# Reviewing a nanobody against a UPF0033 domain-containing protein

A methionine lies midway along a helix of this UPF0033 domain-containing protein, with hydrophobic side chains on one side and charged ones on the other. A second helix and a short loop complete the site the nanobody faces. All structures and binding outcomes here are computational estimates, and none has been measured.

Target: MSVTIDARGLSCPQPVLMTMDEIKGGSEKEIKVLVDSEASKENVSRAAVSQGCKVVDIAQDGEEYTISLARD

Starting nanobody: EVQLVESGGGTVQPGGSLRLSCEVSGTLFFILYWGWDRQAPGKQRELVATITIFGKTYYADSVKGRFAISRDKDKNTVYLEMNNLKPEDTAVYYCDVVYFDLVDDWVYPSWGQGTQVTVSS

Co-folded model of the target and the binder:
Amino acid sequence: MSVTIDARGLSCPQPVLMTMDEIKGGSEKEIKVLVDSEASKENVSRAAVSQGCKVVDIAQDGEEYTISLARD
Amino acid sequence: EVQLVESGGGTVQPGGSLRLSCEVSGTLFFILYWGWDRQAPGKQRELVATITIFGKTYYADSVKGRFAISRDKDKNTVYLEMNNLKPEDTAVYYCDVVYFDLVDDWVYPSWGQGTQVTVSS
Repeated sequence: MSVTIDARGLSCPQPVLMTMDEIKGGSEKEIKVLVDSEASKENVSRAAVSQGCKVVDIAQDGEEYTISLARD
Repeated sequence: EVQLVESGGGTVQPGGSLRLSCEVSGTLFFILYWGWDRQAPGKQRELVATITIFGKTYYADSVKGRFAISRDKDKNTVYLEMNNLKPEDTAVYYCDVVYFDLVDDWVYPSWGQGTQVTVSS
């Protein structure tokens, strides 16, 4: 099961906060996060790894990124 | 970079209360997320409570209704009010944060060394 967090069009700190809320409050094994800047891609990835998630994949389509995260 | 200092731990009797504090210091940063974790001997580290910069909170089921997390917006300090403490709450409690460093525009985790809470008769 997976959940998708659409954070495109949002500025710091919203993409990181939305991701952290799902990591801490959710139960889905896989989390996908959509962002539209390299800065958001990096910071979401860093925050998720700091909380024990793994970054399984980062797909890029132009300026948009899809970050795939897995829980332990 | 930031530094975290936990305080407020100690030994209390069952049913007692403690207030943990975590003061975050440094320059040119802001905190996105505060949390308290705990780890009892021989057990895995457990998330206890979290609060975001916008005030959204989460609590582990084992502490709901007994613990309250809050923060002082002016001091970069987070608190954990612990009430009706039980022997199973005995653990080292760690403050952790996720912060944004204004110098390099990166997000970092940081955590303290922990403060001991012991609930015993």

Numbering is sequential along each chain, with no antibody scheme applied. Initially, the binder's CDR1 meets that methionine, target M20. CDR2 covers target L17 and D21, while CDR3 runs along target N43, R46, A47 and S50. Every edit is to the binder, and each mutant is compared with the parent, the best design so far.

## Y33V and Y108W

This mutant shows poorer predicted binding and is dropped. In the parent, Y33 in CDR1 rests on target M20 and K24, while Y108 in CDR3 grazes target R46. Valine may be too short to replace the ring, but the mutant has no reliable pose, so the cause stays open.

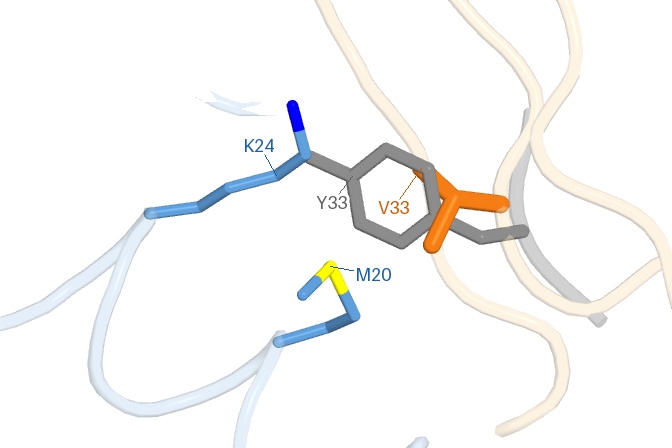
Y33V near target M20 and K24, with the old side chain gray, the new one orange and target residues blue. In every panel, a dashed line is a polar contact in that particular model; the discussion ignores those that don't recur across predictions.

## V98L and W106K

These CDR3 edits improve predicted complex formation, and the mutant becomes the parent. Leucine keeps valine's contact with target M20 and also reaches A47. Tryptophan lay against target E42 and R46, whereas lysine forms a salt bridge with E42, at the price of sitting near the like-charged R46. Either change could outweigh the packing lost at target V16 and L17.

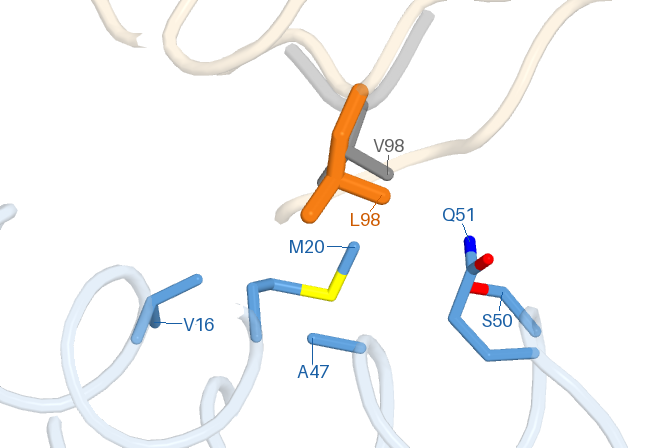
V98L among target V16, M20, A47, S50 and Q51.

## K106E and P109F

The pair makes for a worse binder in the model, so the parent stays. Reversing the charge at 106 trades the salt bridge with target E42 for one with R46, while phenylalanine touches target S50 as proline did. An acid near E42 may be unfavorable, or CDR3 may miss proline's rigidity.

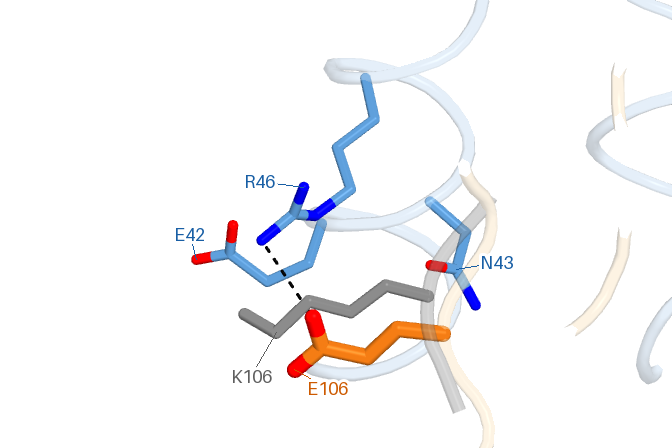
K106E beside target E42, N43 and R46.

## Y33F and L98V

This sequence is predicted to bind about as tightly as the parent, which is retained. Without the hydroxyl, ring 33 keeps target M20 but exchanges K24 for L17, and valine at 98 gives up target A47. Other contacts shift, including a new hydrogen bond from binder Y58 to target D21, so gains and losses may cancel.

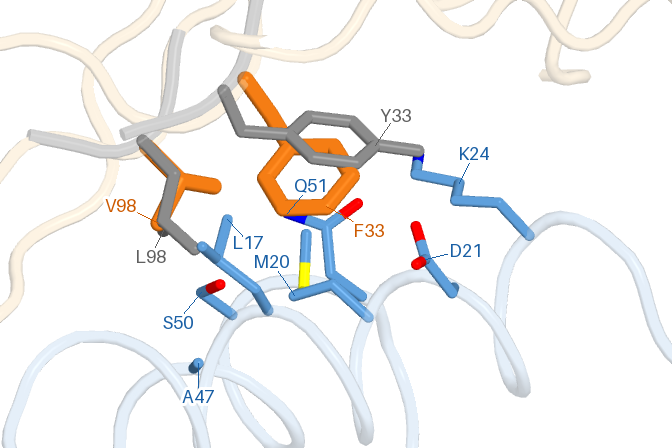
Y33F and L98V with target L17, M20, K24 and A47.

## L32P and L98Q

Predicted binding deteriorates, and neither edit is kept. The parent's L32 touches target P13, and its L98 lies against M20 and A47. Proline constrains CDR1 and glutamine brings a polar group to a hydrophobic patch. Either could hurt, but no dependable pose emerges to tell them apart.

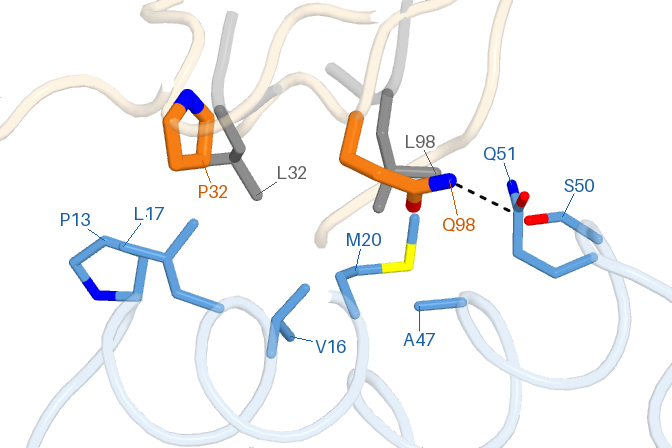
L98Q and L32P near target P13, M20 and A47.

## L32Y and Y108F

The binder's modelled hold loosens sharply, and the parent stands. Tyrosine adds bulk where leucine met target P13, while phenylalanine removes a hydroxyl from the ring lying on target R46. Crowding at 32 is plausible, although the mutant's placement is too uncertain to show it.

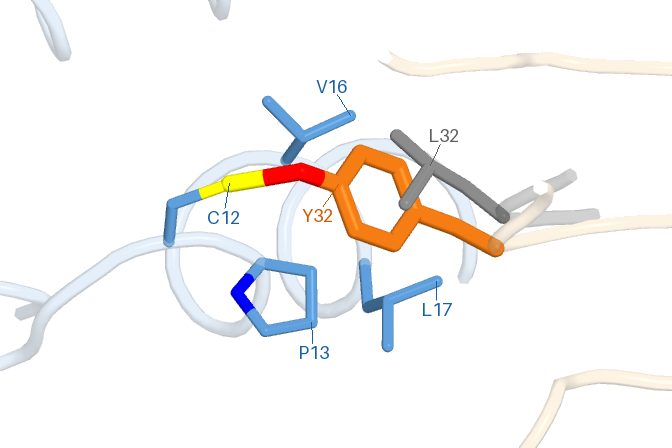
L32Y near target C12, P13, V16 and L17.

## Y33P and K56R

This mutant shows far poorer predicted binding and is discarded. Arginine could in principle preserve the salt bridge from K56 in CDR2 to target D21. Proline removes the ring covering target M20 and K24 and may distort CDR1. Without a trustworthy pose, neither idea can be checked.

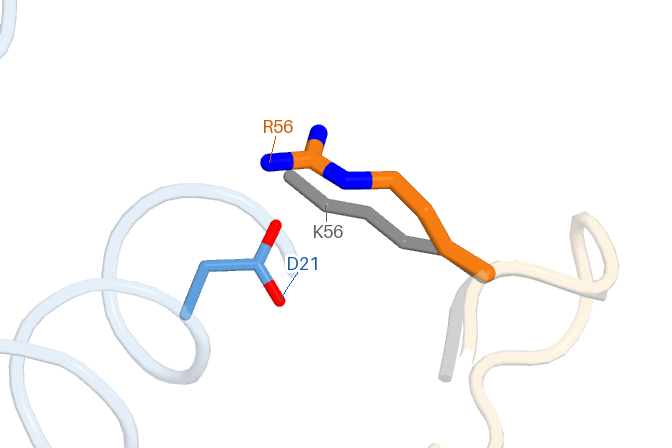
K56R beside target D21, with the mutant laid onto the parent's pose.

## L32V and L98F

The computed result is a large loss in binding, leaving the parent in place. Both positions stay hydrophobic, but the side chain facing target P13 shrinks and the one facing M20 and A47 grows. Shape may therefore matter, though the model settles on no convincing complex.

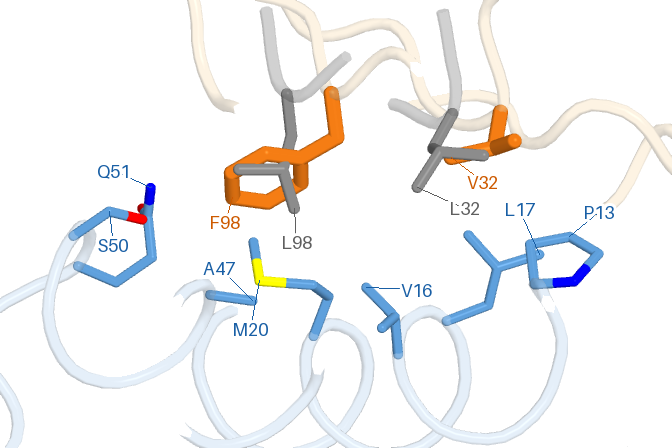
L98F and L32V near target P13, V16, M20 and A47.

## Y33M and L98I

These edits make for a weaker predicted binder and are set aside. Methionine preserves tyrosine's contacts with target M20 and K24. Isoleucine, branched closer to the backbone than leucine, leaves M20 and A47 and only brushes S50 and Q51. New contacts between binder Y58 and target D21 apparently do not compensate.

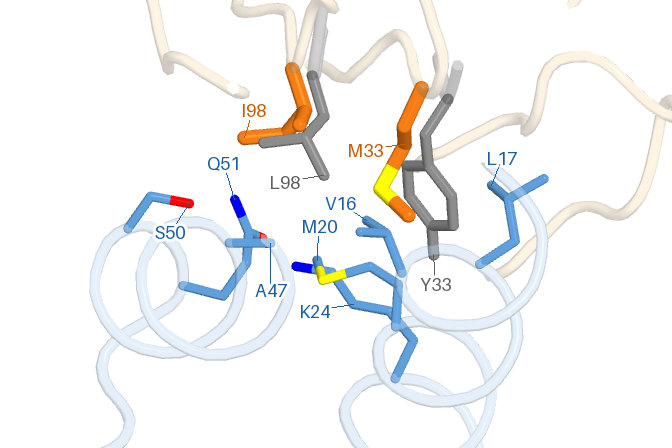
L98I and Y33M among target M20, K24, A47, S50 and Q51.

## F54Y and V103E

The mutant is expected to bind with much the same tightness, so the parent remains. Tyrosine in CDR2 lies on target P13 and L17 just as phenylalanine did. Position 103 in CDR3 has no lasting target contact as either valine or glutamate, which fits the level result.

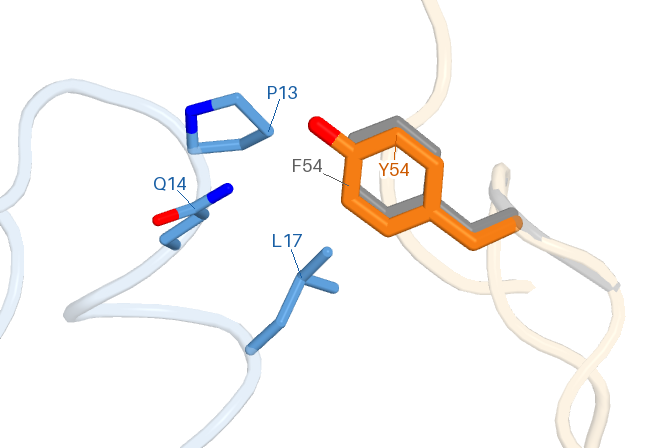
F54Y beside target P13, Q14 and L17.

## D105S and K106Q

Predicted binding falls, and both edits are dropped. D105 used its backbone to hydrogen-bond with target N43, which serine only skims. Glutamine hydrogen-bonds to target R46 but lacks lysine's salt bridge with E42. The exchange may leave this stretch of CDR3 less firmly attached.

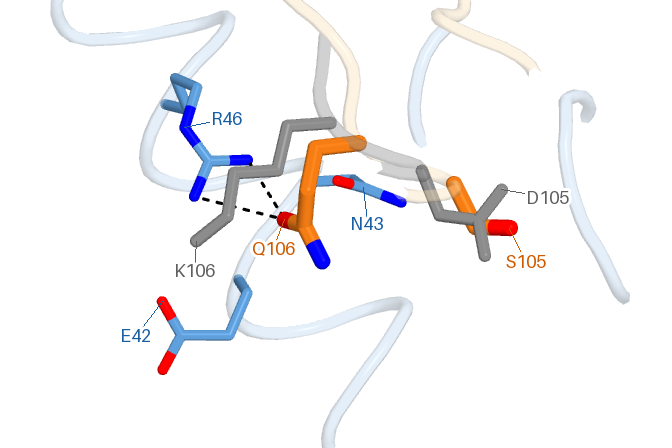
K106Q and D105S facing target E42, N43 and R46.

## F54I and Y108R

The modelled hold loosens, and the parent is kept. Isoleucine loses the ring's packing on target P13 and L17. Arginine loses tyrosine's contact with target R46, perhaps through charge repulsion. The bridge from binder K106 to target E42 also goes, as does the backbone hydrogen bond from V107 to target R46.

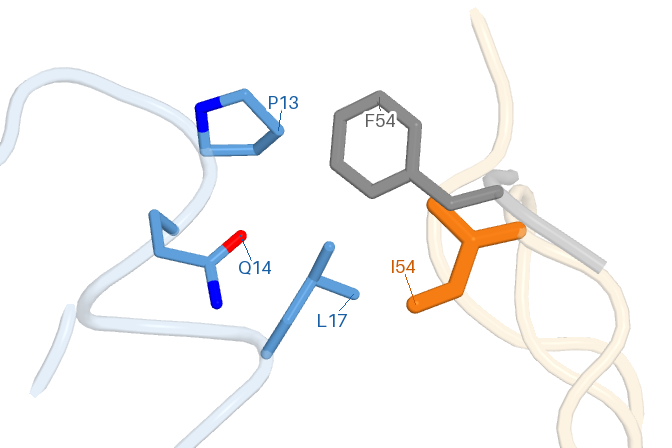
F54I near target P13, Q14 and L17.

## F100Y and V107K

This mutant shows much poorer predicted binding and goes no further. The parent's F100 touches target C12, while V107 lies against target N43 and hydrogen-bonds through its backbone to N43 and R46. A lysine so close to R46 could upset that arrangement, but no credible pose is available to confirm it.

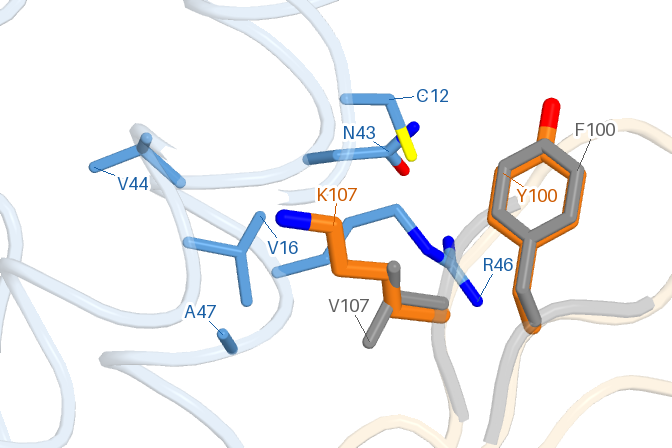
V107K and F100Y near target C12, N43 and R46, with the mutant laid onto the parent's pose.

## T52F and F54Y

These CDR2 edits bring a large gain in predicted binding, and the mutant becomes the parent. Threonine touched only target L17, whereas phenylalanine spreads across M20, D21 and K24. Y54 keeps target L17 but leaves P13. In CDR1, F30 picks up target P13, L32 reaches L17 and Y33 hydrogen-bonds to Q51, while binder K106 loses its bridge to E42.

F54Y earlier appeared in a level mutant, which suggests that the broader coverage at 52 matters, although T52F is never tested alone.

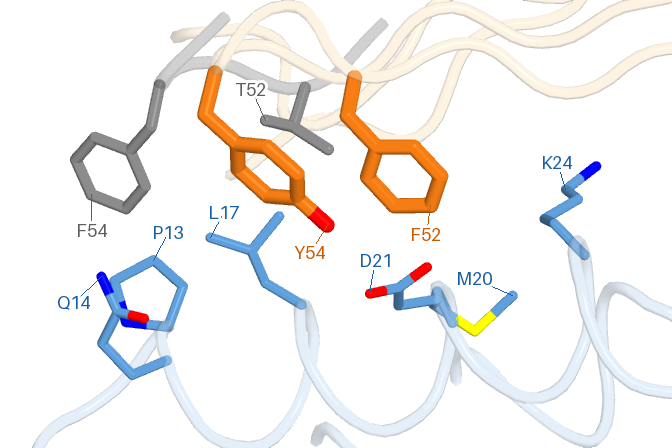
T52F and F54Y along target P13, L17, M20, D21 and K24.

## Y58N and F100W

The pair makes for a worse binder by prediction and is not carried forward. Y58 in CDR2 hydrogen-bonded to target D21 and covered D21, K24 and G25, while the shorter asparagine merely grazes the last two. Tryptophan adds target P13 to the C12 contact, but CDR1 loses its recent gains, so both edits may contribute.

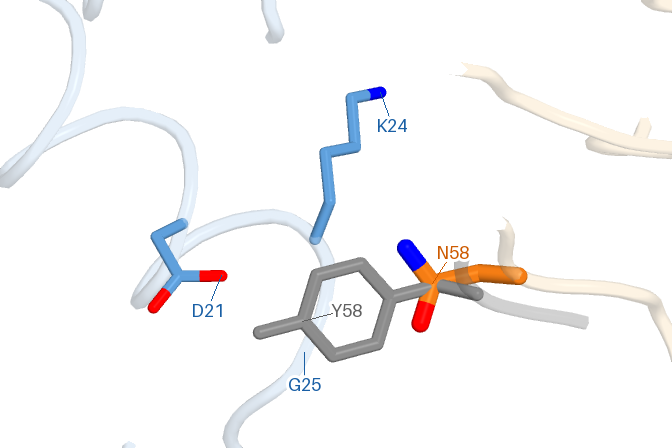
Y58N beside target D21, K24 and G25.

## L98F and D105E

This sequence is predicted to bind far more loosely, and the parent stays. Phenylalanine retains target A47 but loses M20, while glutamate preserves the backbone hydrogen bond to target N43. Both mutants carrying L98F fare badly, hinting that the ring fits poorly, though these modest contact changes do not explain so large a drop.

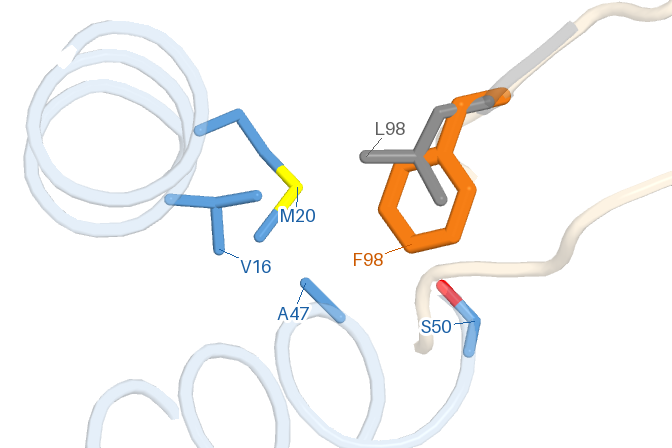
L98F among target V16, M20, A47 and S50.

## F100M and Y108F

Predicted binding improves, and both edits are kept. Methionine only brushes target C12 and P13, where phenylalanine packed on C12, and F108 rests on target R46 as tyrosine did. Binder T50 gains a hydrogen bond to target K24, while F30 leaves target P13. The contacts offer no clear explanation, but Y108F is evidently tolerated here, casting suspicion on L32Y in their earlier pairing.

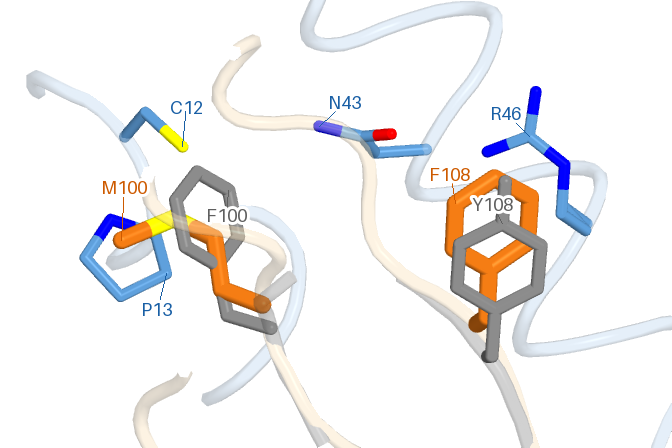
F100M and Y108F near target C12, P13, N43 and R46.

## The resulting design

That last mutant is the best overall, carrying T52F, F54Y, V98L, F100M, W106K and Y108F. Its interface is modelled with confidence, and its predicted binding is far better than the starting nanobody's.

Final nanobody: EVQLVESGGGTVQPGGSLRLSCEVSGTLFFILYWGWDRQAPGKQRELVATIFIYGKTYYADSVKGRFAISRDKDKNTVYLEMNNLKPEDTAVYYCDVLYMDLVDDKVFPSWGQGTQVTVSS

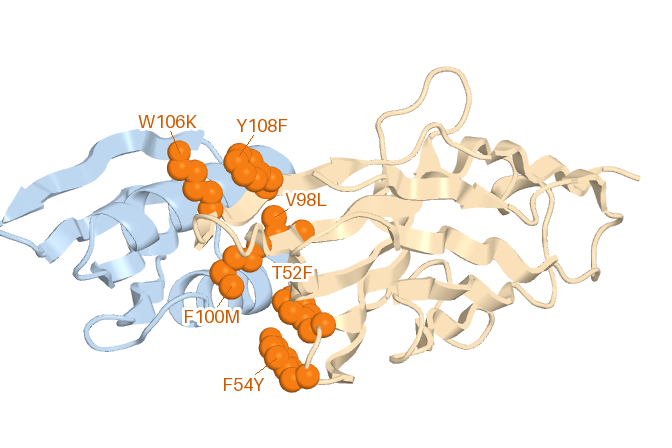
The final complex, with the target pale blue, the binder pale orange and side chains that differ from the start as orange spheres.

## What this target wants

The predictions favor broad aromatic coverage of the target helix bearing L17, M20, D21 and K24, supplied by binder Y33, F52, Y54 and Y58. Phenylalanine also appears acceptable at 33 and 54. Polar partners complete that face: binder K56 and Y58 engage target D21, and T50 engages K24. Binder L32 covers the hydrophobic patch at target P13, V16 and L17.

On the other helix, the models favor a medium aliphatic side chain at binder 98, leucine or perhaps valine, near target A47. Binder D105 and V107 provide backbone hydrogen bonds to target N43, with V107 also bonding to R46, against which F108 and P109 rest. Lysine at 106 and methionine at 100 each arrive in an improved mutant, but neither keeps a firm contact in the final model.

Because the edits come in pairs, the cautions are tentative. The predictions argue against replacing L32, removing the rings at 33, 54 or 58, placing phenylalanine, isoleucine or glutamine at 98, and bringing positive charge to 107 or 108 beside target R46.